Nanobody recognition of a gamma-butyrobetaine hydroxylase-like domain

The surface covered by this nanobody was a patchwork of helices, strands and loops, with hydrophobic side chains lying among polar and basic ones. It belonged to a gamma-butyrobetaine hydroxylase-like N-terminal domain-containing protein from Pseudomonadota. All structures and binding outcomes here were predicted by computation, and none was measured.

Target sequence: MSEAPERIAVTNDRSDLRLTFAQGEPLTLSAHRLRAACKCAHCTRARIDNTFPATFEFLSITDVVPQGHFGINIAFSDGHARGIYPWSYLRAIAAA

Starting nanobody: EVQLVESGGGLVQAGGSLRLSCVASGITIEHDLMAWYRQPPGNERDWVATIFLEFPEYADSVKGRFTVSRDNAKNTLYLQMNSLEPEDTATYYCWDYEEDIWGQGTLVTVSS

Predicted structure:
């Protein structure tokens, strides 16, 4: 189900996003996994050009902003703030 | 120039179906987050559905009745609307997140 989480939290060290749902297991996604999965236009271009980083060092989540009713925007400590994550995409990232 | 053009609206009786189209030009929508919004008469614009890659999201009020989809070859976003209710009466707009552009809208009227 692509249902919105009941609660969205970032851990105290800002290394993980935690999603709590009314039903089912909570999800925990590291900043690293979220950043590596970013599909914004800039990251899409970087993948096409073979310039997307293979690894990310010591990322943290610097901001999480609701995006309408369908997802969140996430900003990272590397300065990347274009990340858009609909609820069903967050679940897909977690299941990978 | 980037443009979104909605079509497929019309008058339909409650319980009926319509399929809306949004044809994009000047951009390729395959990797964009795209959404449908609607504005009921005299009300604010409300979110209806979003599609990102193969992952749709729906407002609770339309879940199970509406389906958003995309045909990348035609550069077209669709909204299949089934089991229509009078409360679905609105002007329907498509929206592209990356460009922050809207279409001009297509009117859907559902009579009881």
């Amino acid at each position: 189900m692509s249902e919105a989480p009941e609660r969205i939290a970032v851990t105290n060290d800002r290394s993980d996003l935690r999603l709590t749902f009314a039903q089912g297991e909570p999800l925990t996604l590291s900043a690293h996994r979220l950043r590596a999965a970013c599909k914004c236009a800039h990251c899409t271009r970087a993948r096409i050009d073979n310039t997307f980083p293979a690894t990310f060092e010591f990322l943290s989540i610097t901001d999480v902003v609701p995006q309408g009713h369908f997802g969140i925007n996430i900003a990272f400590s590397d300065g990347h703030a274009r990340g858009i994550y609909p609820w069903s995409y967050l679940r897909a990232i977690a299941a990978a | 120039e980037v443009q979104l053009v909605e079509s497929g609206g019309g008058l339909v009786q409650a319980g009926g179906s319509l399929r809306l189209s949004c044809v994009a030009s000047g951009i390729t929508i395959e990797h964009d987050l795209m959404a449908w919004y609607r504005q009921p008469p005299g009300n604010e614009r409300d979110w209806v559905a979003t599609i990102f890659l193969e992952f749709p999201e729906y407002a609770d009020s339309v879940k199970g009745r509406f389906t958003v989809s995309r045909d990348n070859a035609k550069n077209t976003l669709y909204l299949q609307m089934n089991s229509l209710e009078p409360e679905d009466t609105a002007t329907y707009y498509c929206w592209d997140y990356e460009e922050d552009i809207w279409g001009q809208g297509t009117l859907v009227t559902v009579s009881s």

In the starting complex, target Phe70 met binder Leu33, Trp47, Thr50, Glu57 and Trp95. The binder's CDR2 loop also covered target Lys39 and much of the stretch from Ile84 to Ala92, while CDR1 and CDR3 reached the target helix bearing Ala41 and Thr44. Each candidate was made from the best design so far, called the reference, and compared with it.

1. Glu99Asn, in CDR3, was predicted to leave binding essentially unchanged. Neither side chain kept a steady contact with the target. The neighboring binder Glu98 lost its hydrogen bond to the backbone of target Ala41 at no evident cost, and the starting design remained the reference.

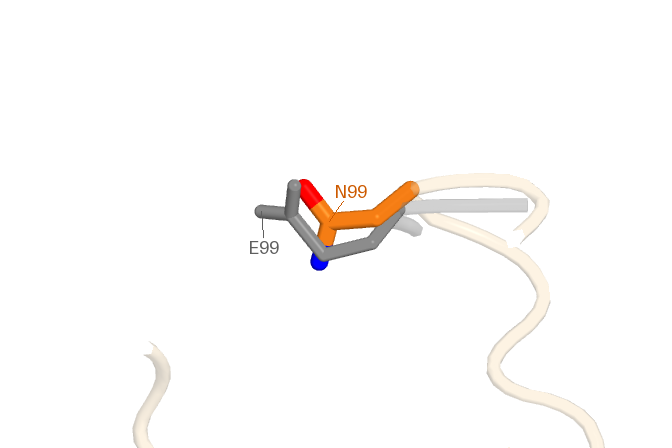
Glu99Asn, with the old side chain gray and the new one orange; target residues, blue in the close-ups, are too distant to appear here. The close-ups each come from a single predicted structure, whose polar contacts are dashed; a bond that most other predictions lack is treated as absent in the text.

2. His31Val, in CDR1, was predicted to impair binding and was dropped. The histidine had rested against target Thr44. The mutant could not be placed reliably on the target, so the cause of the decline was uncertain.

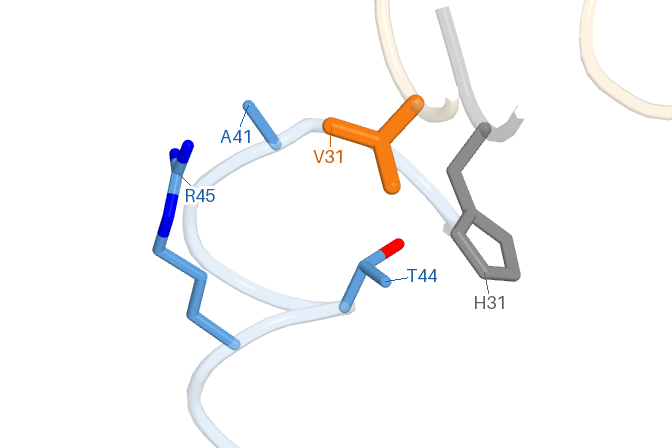
His31Val beside target Ala41, Thr44 and Arg45.

3. The CDR3 mutation Glu98Tyr was predicted to impair binding severely and was discarded. Glutamate had lain against target Ala41, hydrogen-bonded to its backbone and formed a salt bridge with target Arg82. No dependable structure emerged for the mutant, but a bulky, neutral ring would probably struggle to replace that carboxylate.

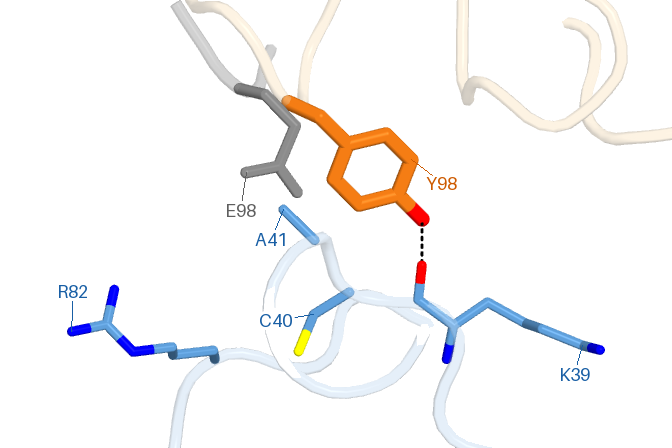
Glu98Tyr with target Lys39, Cys40, Ala41 and Arg82.

4. Pairing His31Val with Pro56Thr in CDR2 left predicted binding about the same, and the reference stood. Valine touched target Ala41 as well as Thr44, while binder position 56 only grazed the target, at Ser2 and Ser88 before and Ser88 afterward. Comparison with candidate 2 suggested that threonine offset the cost of valine, though its contacts did not show how.

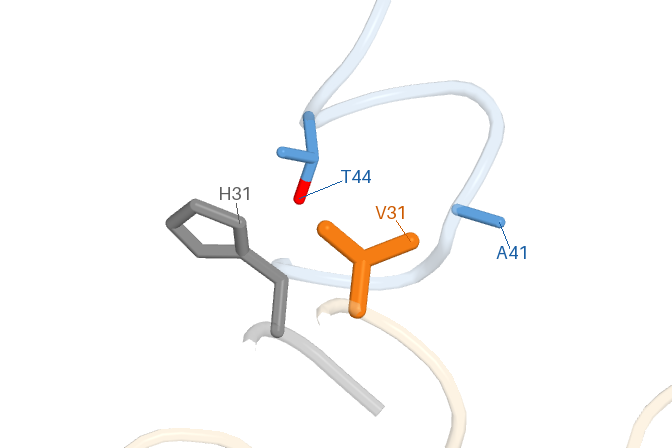
His31Val next to target Ala41 and Thr44.

5. Tyr97His, in CDR3, was predicted to impair binding and was not kept. The tyrosine had leaned on Ile84 in a target strand. A smaller, more polar ring may have covered that hydrophobic side chain less well, although the mutant's placement was too uncertain to tell.

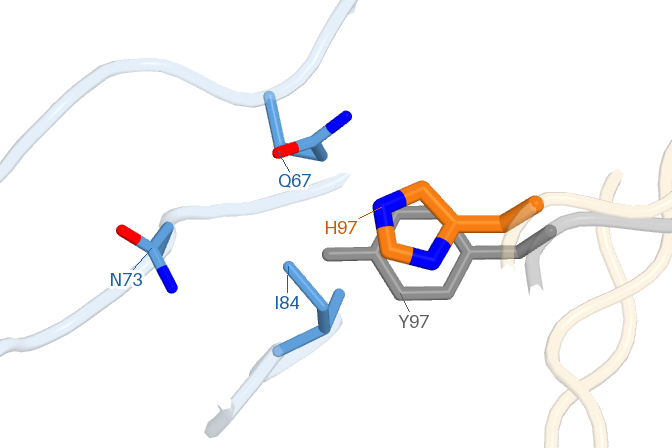
Tyr97His with target Gln67, Asn73 and Ile84.

6. With Leu53Gln in CDR2, predicted binding was impaired, so leucine stayed. It had contacted target Lys39, a loop residue whose long hydrocarbon stem offers a nonpolar surface. Glutamine plausibly suited that surface less, but no reliable complex was obtained.

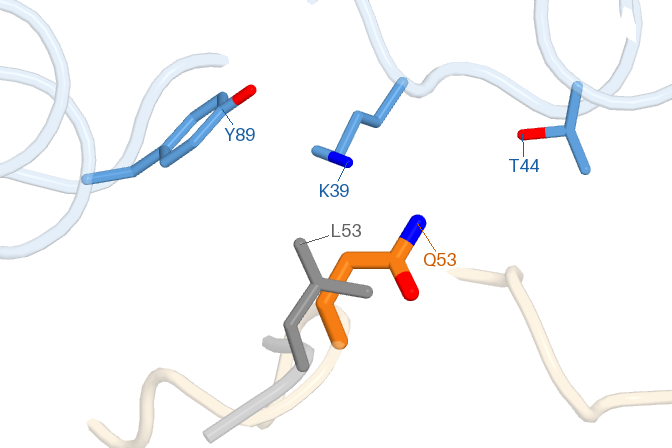
Leu53Gln near target Lys39, Thr44 and Tyr89.

7. Thr50Phe, also in CDR2, was predicted to impair binding greatly and was rejected. Threonine had been one of several binder residues gathered around target Phe70. The mutant's binding geometry was unresolved, but a phenyl ring may have overcrowded an already occupied space.

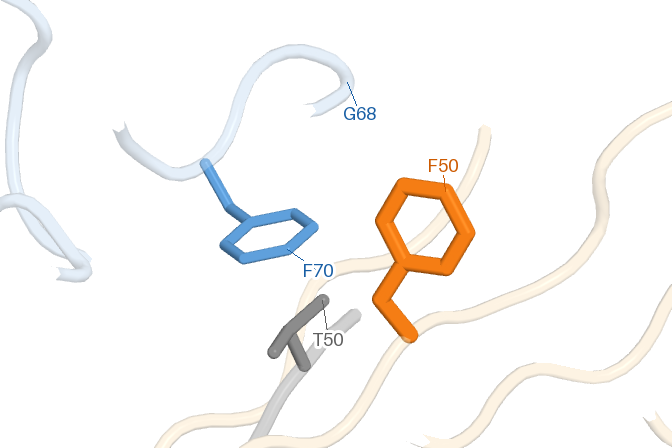
Thr50Phe beside target Gly68 and Phe70.

8. Together, the CDR2 mutations Phe55Leu and Glu57Tyr were predicted to impair binding severely, and neither was retained. Binder Phe55 had covered Ser88, Tyr89 and Ala92 on a target helix. Binder Glu57 had hydrogen-bonded to the backbone of target Trp87 and Ser88 and to the Ser88 side chain, as carboxylates often do at the start of a helix. With two changes and no trustworthy structure, the loss could not be assigned to either.

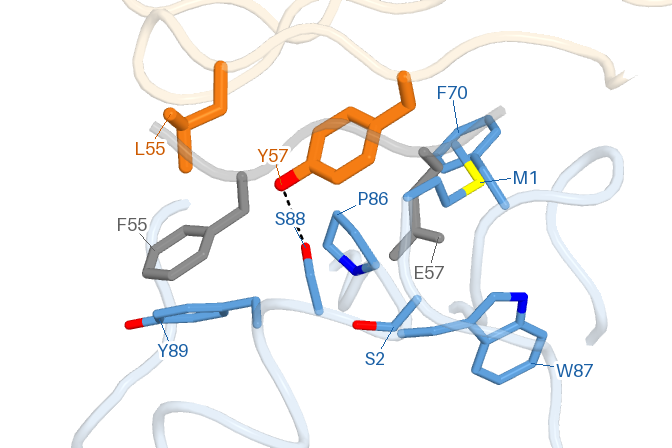
Phe55Leu and Glu57Tyr with target residues including Phe70, Pro86, Trp87, Ser88 and Tyr89.

9. His31Val combined with Tyr97Trp was predicted to improve binding, and this candidate became the reference. Valine again touched target Ala41 and Thr44. Where tyrosine had met only target Ile84, the broader indole also reached Gln67 and Asn73 on the target's strands. Since His31Val alone had been unfavorable, this wider coverage was a plausible source of the gain, but Tyr97Trp was never tested by itself.

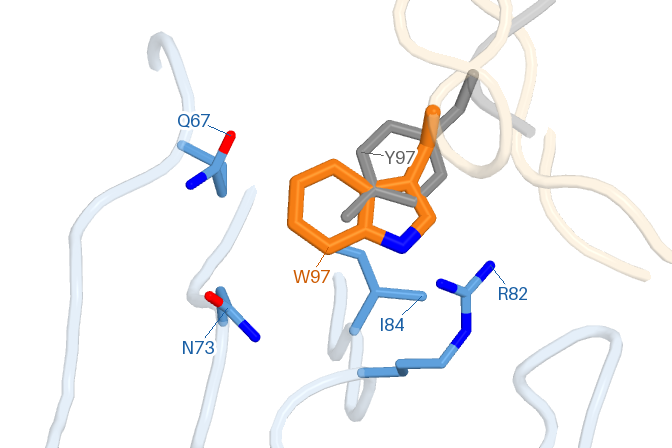
Tyr97Trp with target Gln67, Asn73, Arg82 and Ile84.

10. Leu53Trp was predicted to improve binding and was carried forward. Tryptophan preserved the contact with target Lys39, added a hydrogen bond to its backbone and extended to target Thr44. An indole offers both a wide nonpolar face and a hydrogen-bond donor, which probably explained its advantage over leucine.

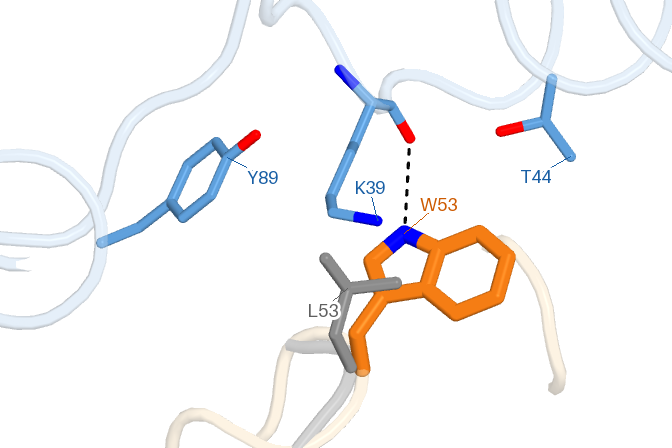
Leu53Trp near target Lys39, Thr44 and Tyr89.

11. For Phe55Asp, the prediction was greatly impaired binding, and the reference was unchanged. The mutation removed the ring that had lain across target Ser88, Tyr89 and Ala92. Although the new complex could not be modeled with confidence, a short, charged side chain seemed a poor cover for this uncharged helical patch.

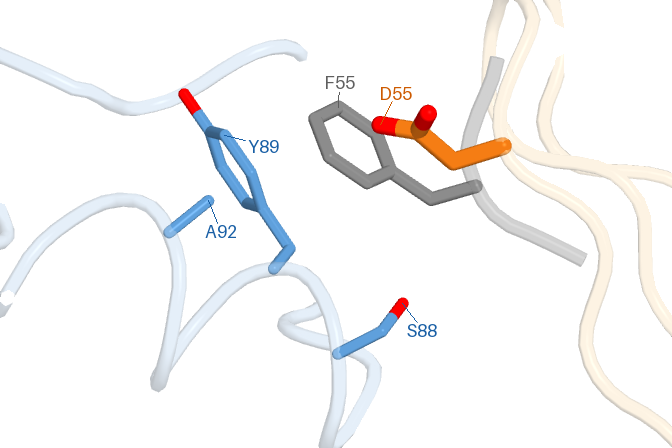
Phe55Asp beside target Ser88, Tyr89 and Ala92.

12. Trp53Gln was predicted to impair binding sharply and was set aside. No reliable structure showed what became of the contacts with target Lys39 and Thr44. Glutamine can also donate a hydrogen bond, yet it had now lost to both leucine and tryptophan, suggesting that nonpolar bulk mattered most here.

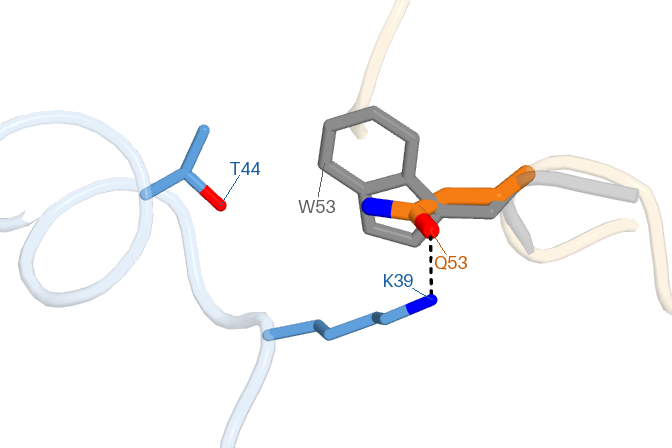
Trp53Gln with target Lys39 and Thr44.

13. The CDR2 mutation Phe52Ile was predicted to impair binding severely, so phenylalanine stayed. Its ring had spanned target Lys39, Ile84, Pro86 and Tyr89, where loop, strand and helix came together. The mutant's placement was uncertain, but isoleucine is also hydrophobic, so the ring's shape and reach were probably what counted.

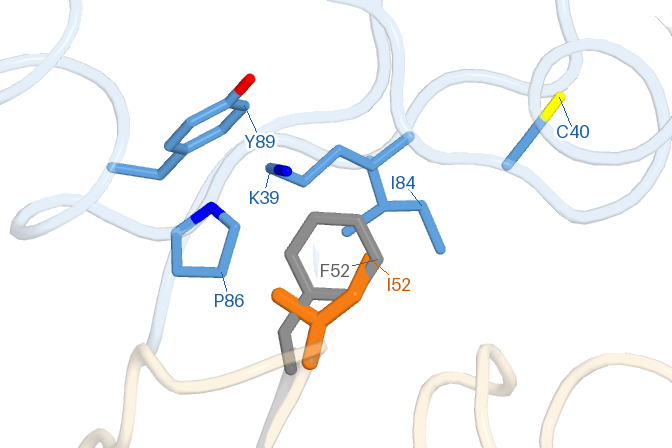
Phe52Ile among target Lys39, Cys40, Ile84, Pro86 and Tyr89.

14. Glu99Asn, tried again on the current reference, was predicted to improve binding and was adopted. The position still had no steady target contact. Elsewhere, binder Asp60 now touched target Ser2, and binder Lys63 hydrogen-bonded to the backbone of target Met1. These remote contacts gave no clear explanation, but the contrast with candidate 1 suggested that a mutation's effect depended on the surrounding sequence.

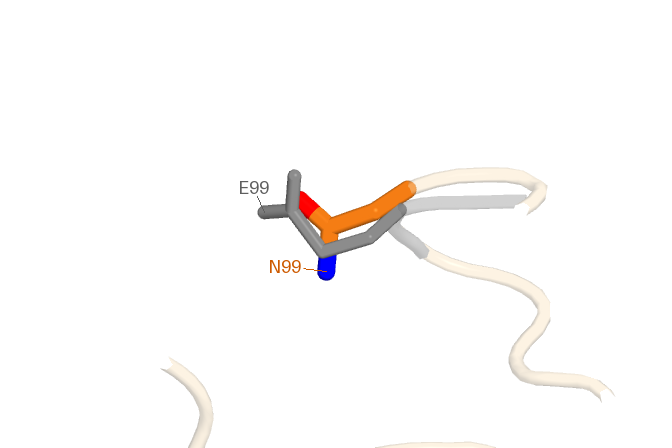
Glu99Asn, with no target residue near enough to be drawn.

15. Pro56Thr, now as a single mutation, was predicted to improve binding and joined the reference. Both residues merely brushed target Ser88, so direct contacts did not explain the gain; replacing the rigid proline may have let CDR2 settle better. The contacts with target Met1 and Ser2 disappeared, implying that they had been dispensable.

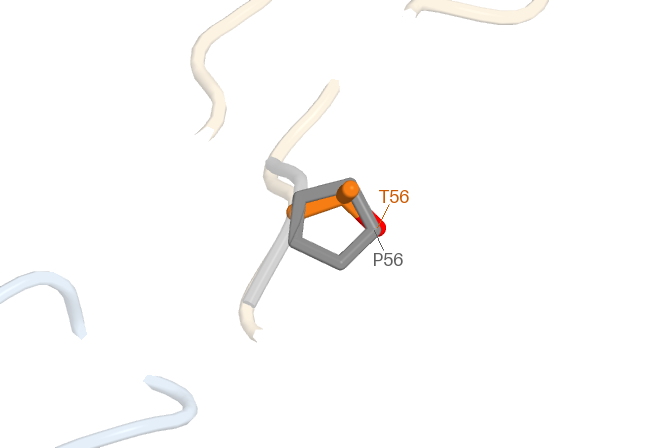
Pro56Thr, with no target residue within drawing distance.

16. Trp97Gln was predicted to impair binding greatly and was discarded. In the reference, tryptophan lay against target Gln67, Asn73, Arg82 and Ile84 and shared backbone-mediated hydrogen bonds with Arg82. Glutamine kept only the Ile84 contact. Binder Leu33 also lost target Pro86, and binder Phe52 lost target Ile84 and Tyr89, so the large ring appeared to help seat other parts of the interface.

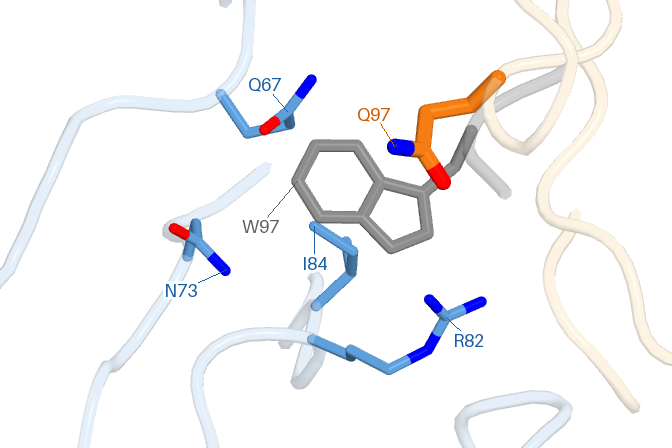
Trp97Gln with target Gln67, Asn73, Arg82 and Ile84.

17. Phe52Trp together with Glu57Arg was predicted to impair binding severely, and both were dropped. Tryptophan exchanged target Tyr89 for Phe70. Arginine hydrogen-bonded to the backbone of target Ser2 and His69, giving up glutamate's bonds to target Trp87 and Ser88. Among other shifts, binder Trp47 lost target Phe70, binder Phe55 traded target Ala92 for Phe70 and Pro86, and binder Glu54 gained a salt bridge with target Lys39. The new contacts apparently did not make up for the old, though neither mutation could be blamed alone.

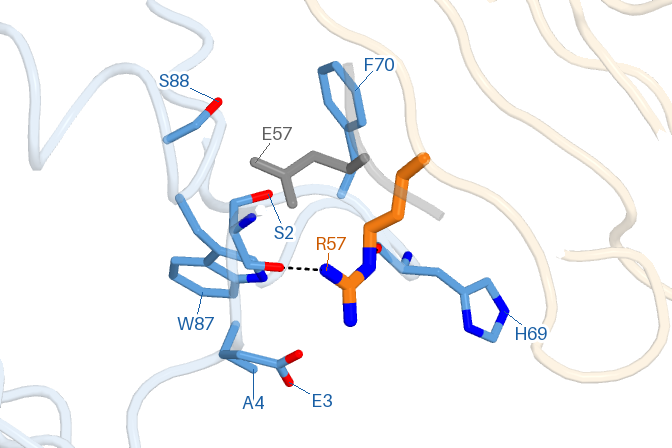
Glu57Arg with target residues including Ser2, His69, Phe70, Trp87 and Ser88.

The best design was candidate 15, which carried His31Val, Leu53Trp, Pro56Thr, Tyr97Trp and Glu99Asn. Together these were predicted to improve binding greatly over the start, and the interface was modeled with confidence.

Final nanobody: EVQLVESGGGLVQAGGSLRLSCVASGITIEVDLMAWYRQPPGNERDWVATIFWEFTEYADSVKGRFTVSRDNAKNTLYLQMNSLEPEDTATYYCWDWENDIWGQGTLVTVSS

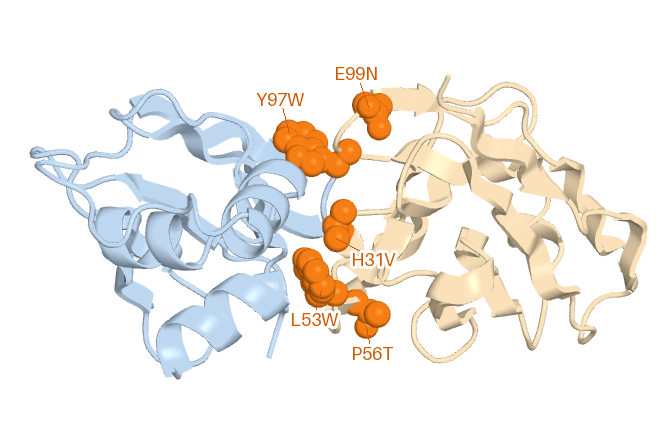
The final complex, with the target pale blue, the binder pale orange and the side chains that differ from the start as orange spheres.

The predictions favored a binder with aromatic rings at four positions: Phe52 at the junction of target Lys39, Ile84, Pro86 and Tyr89; Trp53 against target Lys39 and Thr44; Phe55 on the target helix from Ser88 to Ala92; and Trp97 across target Gln67, Asn73, Arg82 and Ile84. Two binder glutamates supplied polar anchors, Glu57 at target Trp87 and Ser88 and Glu98 at target Ala41 and Arg82, although Glu57 was never mutated alone. Around target Phe70, the favored binder kept the small Thr50 alongside the untested Leu33, Trp47 and Trp95. Its Val31, Thr56 and Asn99 were less transferable choices, with effects that depended on context or lacked a clear explanation. The changes to avoid, according to the predictions, were smaller or more polar replacements for the four rings, a bulky ring at binder position 50, and loss of the carboxylate at 98 or, less certainly, at 57.